Nanobody edits against a surface-adhesin protein E-like domain

The target is a surface-adhesin protein E-like domain-containing protein from Pseudomonadota, and the sequence shown may be a single domain of it.

Target sequence: MRKILLLALLVSLLTPAQAEWIRMDGGAKQGGAHYFDPESMQKDGHFRRIWVLSSYDQKQSGGYQSVKSLYELDCKEGKARSYTMLLYSDPKAETSVIGAQHDPSTDWFSYPTNSPLSHIAKTVCEK

The site is a face of strands (including H34, V67, Y71, M85 and L87) bordered by the loop Q58 to Y64, the loop around F109 to P112, and the helical residues P116 and L117. The binder is a 113-residue nanobody, numbered sequentially rather than by an antibody scheme.

Starting sequence: QVQLVESGGGLVQPGRSLRLSCAASGYTGVPLNMAWYRQAPGKQRELVASINHLEATKYADSVKGRFTISRDNGKNTVYLQMNSLKPEDTAVYYCNVGLFDYWGQGTQVTVSS

Co-folded model of the target and the binder:
Amino acid sequence: MRKILLLALLVSLLTPAQAEWIRMDGGAKQGGAHYFDPESMQKDGHFRRIWVLSSYDQKQSGGYQSVKSLYELDCKEGKARSYTMLLYSDPKAETSVIGAQHDPSTDWFSYPTNSPLSHIAKTVCEK
Amino acid sequence: QVQLVESGGGLVQPGRSLRLSCAASGYTGVPLNMAWYRQAPGKQRELVASINHLEATKYADSVKGRFTISRDNGKNTVYLQMNSLKPEDTAVYYCNVGLFDYWGQGTQVTVSS
């Protein structure tokens, strides 16, 4: 009886609230979608760092089916850059990493107003 | 296998325009990054423009405002619209598809009077 109650309590603690991915407007129209995790957001002045998940219905060339990208947004200039891209064999980035790319460039990107990155900016840059 | 085929190069006078195309045949899905590089004789290969799967774009300072990169994901094709061409834009232009370093054979662009 007490051992069962302790196990049930531990199971409850082992099922933590997972960060909920928010689907982005302007997602991949070719059999996929883009998401961001607002609870992963880190703020530093007018900068925001956030994880973006790109998820596909089918495997892509190279064998991946999802990609997690770490983006930094400059909320003042309306630009973005990416440092890290992790490739996953499953559509939800819950299993094995099958590849990684680290971009040492500090170059900032522009993005269209109806793009996935513009949706993130509207959400994370508003204060 | 993935093959990249560039087209649209040629000889043009200064101030004219060219449009480069590159089709990524055999690629399944949506390439994460597509880019144009160029290499002039005796120079290192340099990034001209890139566009990723989230439609973020980046340009070399020397082409900003004159060149426009775009992509058509239905055709896995990347484009480079080159306006107001200058003699210093003379180079072989190479198409690149992202993480797995697929490269085209290059297309010559020559800007001369």

All structures and binding effects described here are computed, and none is measured. Each design adds edits to the incumbent, the best design so far, which is initially the starting sequence.

1. Y27E replaces a CDR1 tyrosine that rests on target S61 and hydrogen-bonds to Y64, and L54V shortens a CDR2 leucine lying against target H34, Y71 and L117. With both swapped in, the nanobody is predicted to end up a far weaker binder. It cannot be placed reliably on the target. Valine may be too short for the leucine's patch, but its effect cannot be separated from that of the new charge.

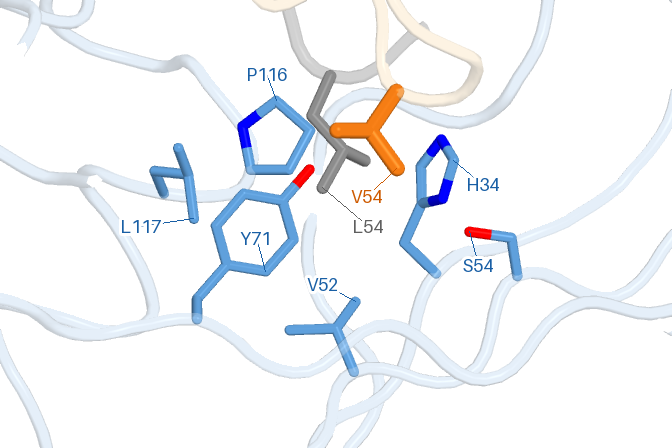
Binder edit L54V, with the old side chain gray, the new one orange, and target residues including H34, Y71 and L117 blue. In every panel, a dashed line is a polar contact in that particular model; the description keeps to bonds found in a majority of the models.

2. Y27K changes the tyrosine beside target S61 and Y64, while V30T changes a CDR1 valine that touches target Q30 and bonds through its backbone to Q60. Adding these edits should make binding much weaker. No dependable pose emerges. Both add polarity to CDR1, which may disfavor its packing.

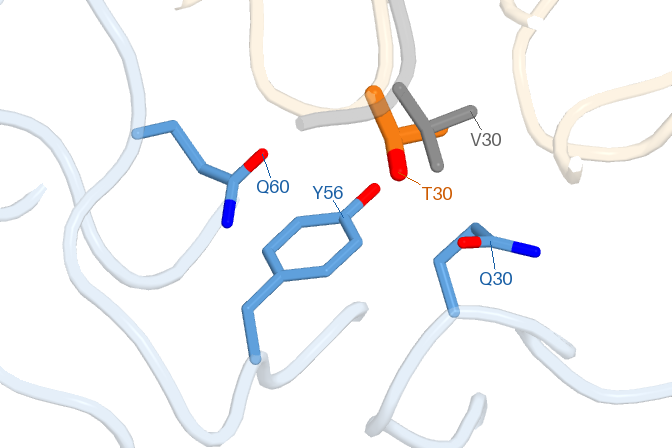
Binder edit V30T beside target Q30, Y56 and Q60.

3. G26P and Y27H alter adjacent CDR1 residues, a glycine that grazes target S61 and the tyrosine contacting S61 and Y64. Predicted binding suffers, and the variant's position on the target is uncertain. Proline may restrict a backbone that glycine leaves flexible, although histidine could also contribute.

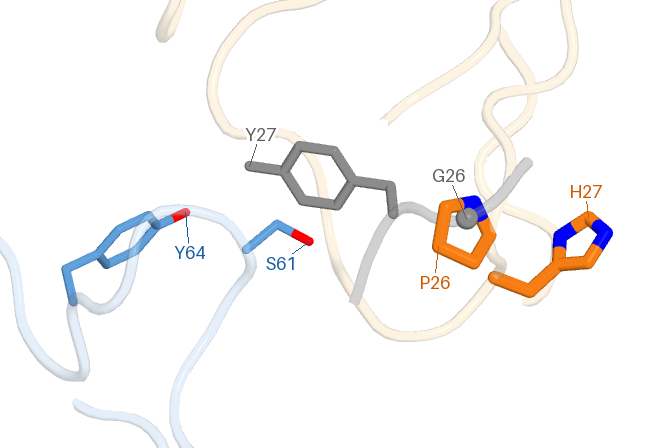
Binder edits G26P and Y27H, laid onto the earlier design's pose, near target S61 and Y64.

4. T57M and K58N lie in CDR2, where T57 forms a backbone-to-backbone hydrogen bond with target S110 and K58 leans on F109. In this variant, binding is expected to stay about level with the incumbent. Those contacts persist, while M57 reaches target Y111 and P112 and N58 bonds to S105. The added contacts bring no evident benefit, and the edits are not kept.

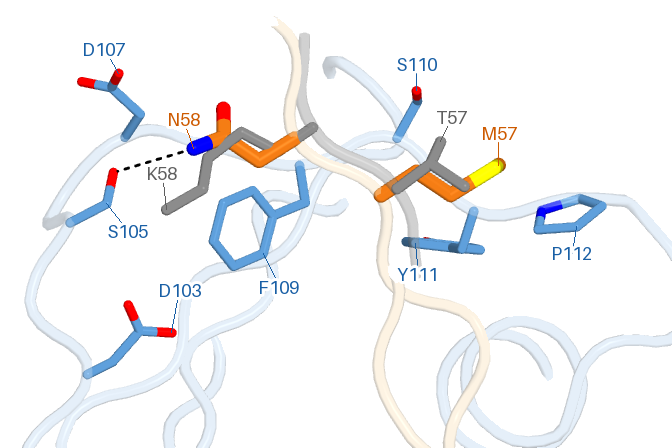
Binder edits T57M and K58N with target S105, F109, S110, Y111 and P112.

5. V30I enlarges the valine at target Q30, and L54I moves the branch point of the side chain against target H34, Y71 and L117. These swaps yield a weaker predicted binder, with no trustworthy pose. Both retain hydrophobicity, which suggests that shape matters at one or both positions.

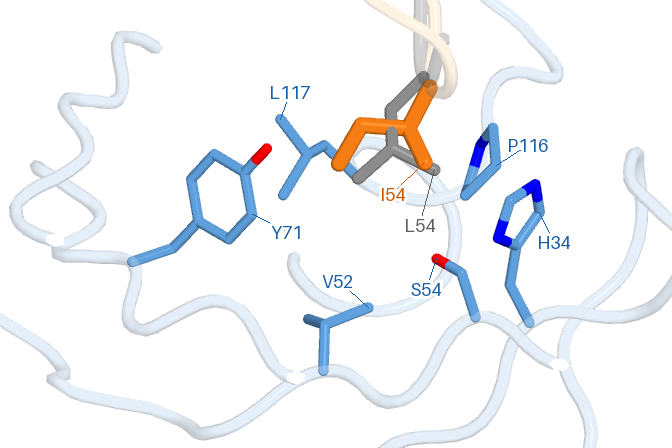
Binder edit L54I among target H34, V52, Y71 and L117.

6. Y27Q removes the ring contacting target S61 and Y64, and T57L replaces the threonine paired with the backbone of target S110. Adding them should leave binding much the same. Q27 only brushes S61, while L57 keeps the backbone bond and meets target P112. Either the tyrosine is dispensable or the leucine offsets its loss. The incumbent stands.

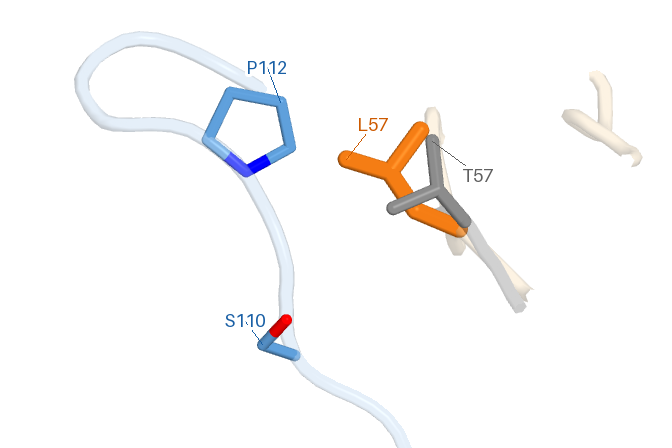
Binder edit T57L next to target S110 and P112.

7. S50L enlarges a CDR2 serine with no persistent target contact, and L54N puts an amide in place of the leucine on target H34, Y71 and L117. Modelled binding suffers greatly, and no reliable complex is obtained. Asparagine is probably a poor match for this largely nonpolar patch, though bulk at position 50 may also be costly.

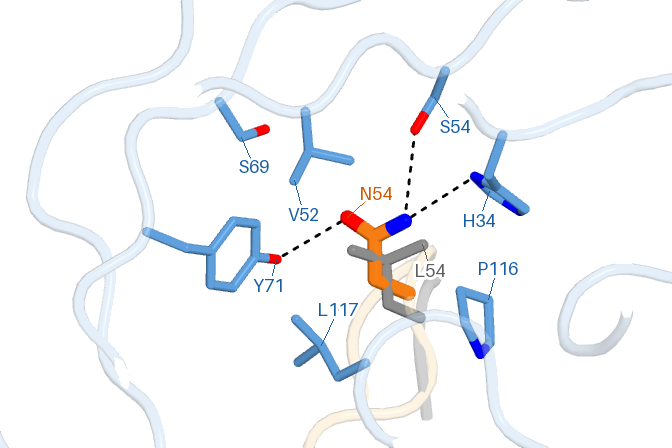
Binder edit L54N with target H34, S69, Y71 and L117.

8. N33V replaces a CDR1 asparagine that lacks a stable target partner, and T57L again changes the residue bonded to target S110. Binding is expected to increase relative to the incumbent, and both edits are carried forward. V33 lies against target M85, Q101 and P104, and L57 touches P112 without the S110 bond. Binder L47 also gains target P104, and binder K58 bonds to S82 and the S105 backbone. New nonpolar packing by valine is a plausible cause, but neither edit is tested alone.

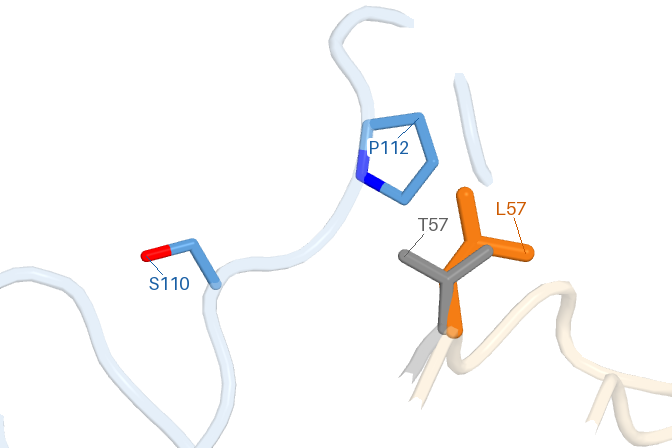
Binder edit T57L with target S110 and P112.

9. T28D changes a CDR1 residue whose backbone bonds to target S61. L99V shortens a CDR3 leucine that touches target Y64 and L87 and bonds through its backbone to Q101. With these swapped in, the nanobody is predicted to bind much like the incumbent, which is retained. D28 preserves the S61 bonding, presumably because it depends on the main chain, and V99 rests on Q101. Binder L54 gains a backbone bond to target L117 and contact with I120, perhaps balancing losses at M85 and P104.

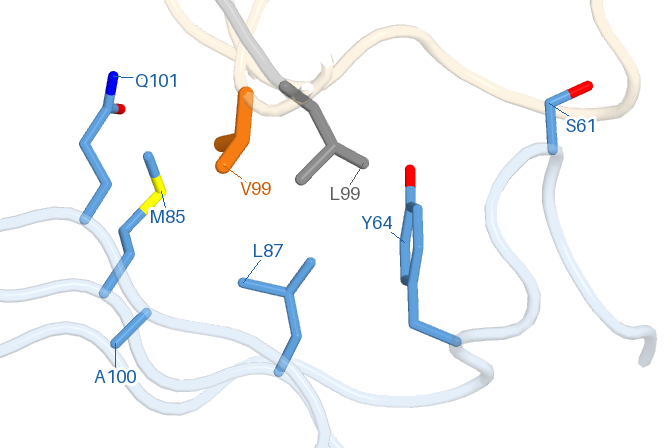
Binder edit L99V near target Y64, M85, L87 and Q101.

10. S50L replaces a serine now skimming target D103 and P104, and L54F enlarges the leucine now set among target H34, V52, Y71, P116 and L117. Adding the pair should make binding far weaker. L50 makes only glancing contact, F54 loses L117, and binder L32 and V33 lose packing on target L87, M85 and P104. The added bulk may shift how the binder sits.

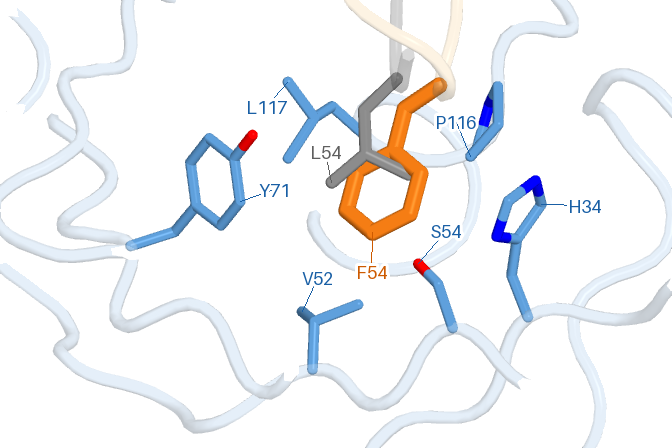
Binder edit L54F among target H34, V52, Y71, P116 and L117.

11. G29P stiffens a CDR1 position at the edge of target Q60, and V30G removes the side chain on target Q30. Computed binding suffers severely. P29 remains marginal, while G30 loses Q30 and its backbone bonds to Y64 instead of Q60. Binder Y27 loses its bond to target Y64, and T28 its backbone pairing with S61, suggesting that the loop is reshaped.

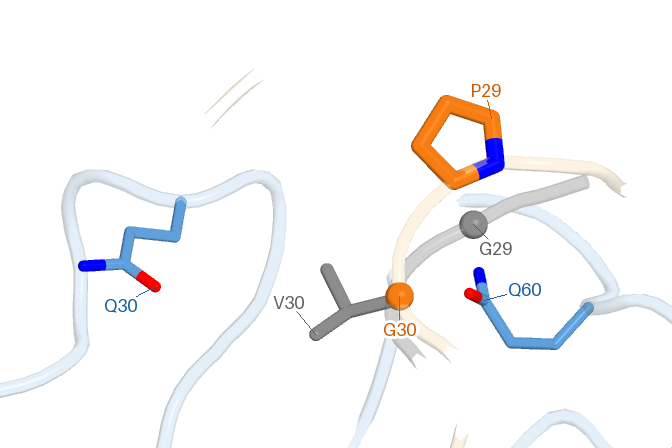
Binder edits G29P and V30G beside target Q30 and Q60.

12. L32F enlarges a CDR1 leucine covering target Y64, V67, M85 and L87, and L54P replaces the leucine in the patch around target Y71. Binding is expected to decrease sharply relative to the incumbent. Without a credible pose, crowding by phenylalanine and distortion of CDR2 by proline both remain possible.

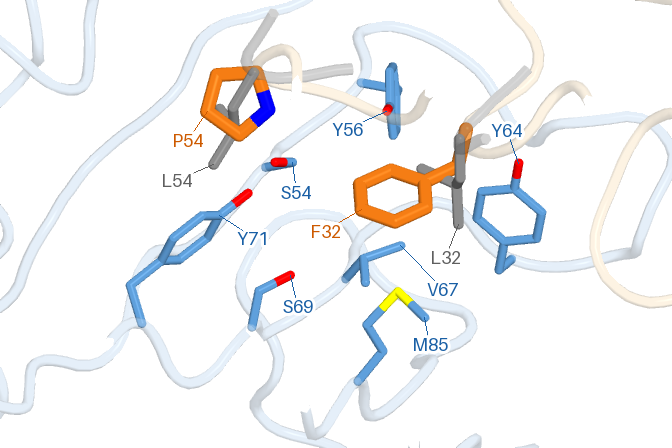
Binder edits L32F and L54P with target Y64, V67, Y71 and M85.

13. Y27F removes the hydroxyl from the tyrosine bonded to target Y64, and L54P again replaces the leucine against target H34, Y71 and L117. The swaps leave a much weaker predicted binder whose placement is unresolved. Proline, shared with the previous design, is the likelier cause, though it is not isolated.

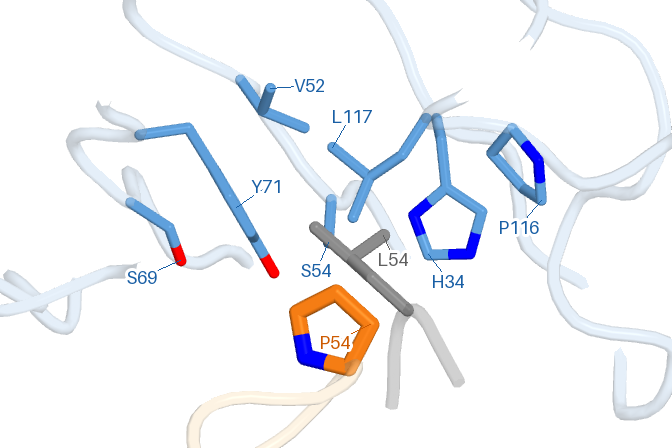
Binder edit L54P near target H34, Y71, P116 and L117.

14. G26D adds a charge where glycine grazes target S61, and L54F puts a ring in place of the leucine between target H34, Y71 and L117. Adding these should make little difference to binding, and neither is kept. D26 stays peripheral, while F54 retains the leucine's partners and adds target M24. Binder S50 bonds to target S105, amid other gains and losses. Phenylalanine can apparently fit, which points to S50L, alone or in combination, as the liability in design 10.

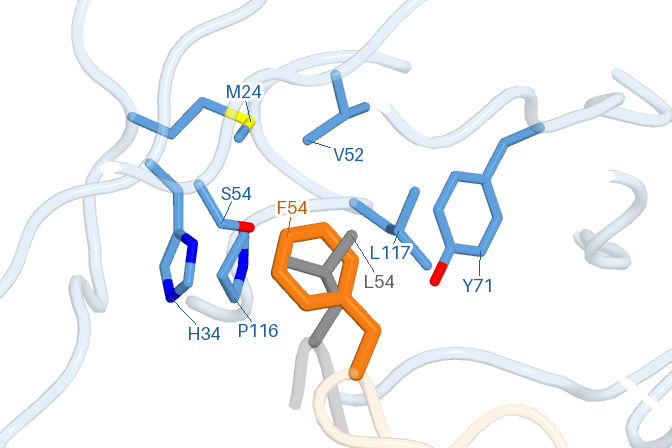
Binder edit L54F with target M24, H34, Y71 and L117.

15. L32M places a flexible chain where leucine covers target Y64, V67, M85 and L87, and L54G deletes the side chain facing target Y71 and its neighbors. Predicted binding suffers heavily, and the pose is undetermined. Glycine probably leaves the nonpolar patch unfilled, while methionine's share is unknown.

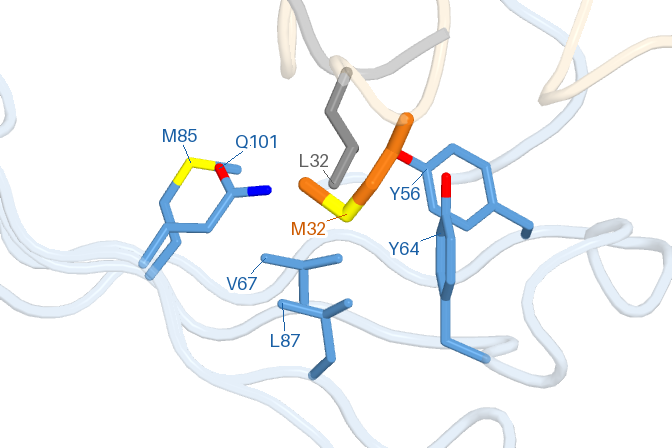
Binder edit L32M beside target Y64, V67, M85 and L87.

16. T28V changes the threonine whose backbone holds target S61, and L57D replaces the leucine on target P112. Binding is expected to stay roughly level with the incumbent, which remains in place. V28 keeps the S61 bonding, as aspartate does in design 9. D57 only skims target F109, S110 and P112, and binder E55 loses S115 and P116. The contacts do not explain why these losses cost so little.

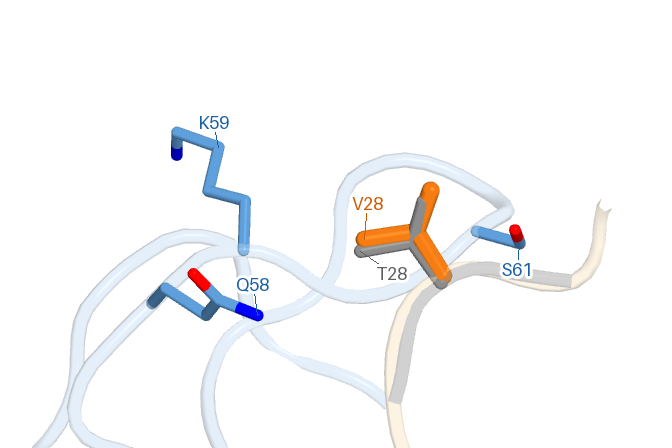
Binder edit T28V near target Q58, K59 and S61.

17. Y27W enlarges the ring contacting target S61 and Y64, and L57Y puts a ring in place of the leucine on target P112. With both swapped in, the nanobody ends up a stronger predicted binder and becomes the incumbent. W27 rests on S61 without the Y64 bond. Y57 restores the backbone pairing with target S110 and lies along S110, Y111 and P112. Binder E55 also reaches P112, although L32 and V33 lose some packing. Broad aromatic faces may suit these loops, but the credit cannot be divided.

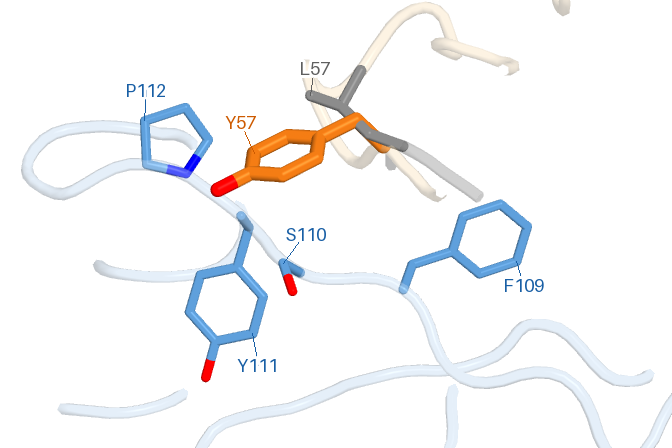
Binder edit L57Y with target F109, S110, Y111 and P112.

18. T28N alters the residue bonded to target S61, and K58V replaces the lysine lying on target F109. Adding these edits should make binding far weaker, so they are dropped. Yet N28 keeps the S61 bonding and adds a bond to the target K59 backbone, and V58 touches D107 and F109. The contacts do not account for the result.

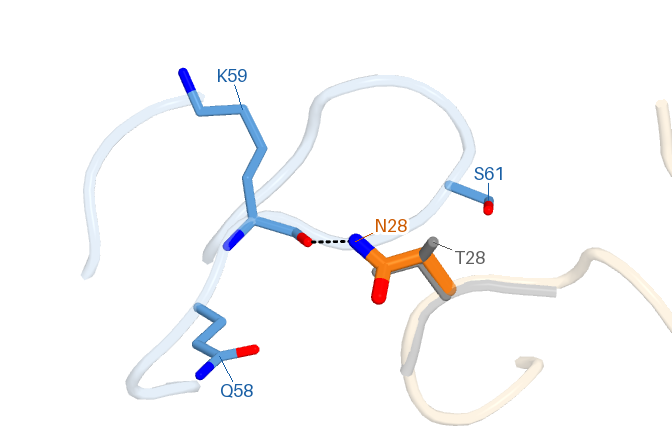
Binder edit T28N beside target Q58, K59 and S61.

The best design overall is design 17, which carries Y27W, N33V and T57Y relative to the start. It is predicted to bind far better than the starting nanobody, with moderate confidence in the modelled interface.

Final sequence: QVQLVESGGGLVQPGRSLRLSCAASGWTGVPLVMAWYRQAPGKQRELVASINHLEAYKYADSVKGRFTISRDNGKNTVYLQMNSLKPEDTAVYYCNVGLFDYWGQGTQVTVSS

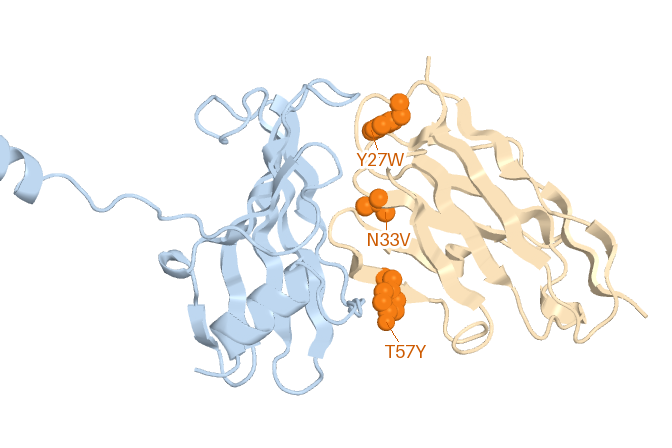
The final complex, with the target pale blue, the binder pale orange, and the side chains that differ from the start as orange spheres.

The predictions favor nonpolar side chains on the target's strands and backbone hydrogen bonds to its loops, although paired edits make each positional preference an inference. Binder position 54 appears to need leucine, or in some settings phenylalanine, against target H34, Y71, P116 and L117. Binder L32, L99 and F100 together cover target Y64, V67, M85 and L87, while the unedited N52 and H53 hydrogen-bond to target Y71 and S54, respectively.

At the loops, the favored binder has tryptophan at 27 on target S61, valine at 30 on Q30, tyrosine at 57 along S110 to P112, and lysine at 58 on F109. Valine at 33 accompanies a predicted gain, though its initial contacts do not persist. Position 28 holds target S61 through its backbone and accepts aspartate or valine.

The predictions argue against small, polar, beta-branched or proline residues at binder position 54, leucine at 50, replacement of V30, proline in CDR1, and T28N combined with K58V. Charges at 27 and replacements of L32 also appear only in designs with weaker predicted binding, though always beside another suspect edit.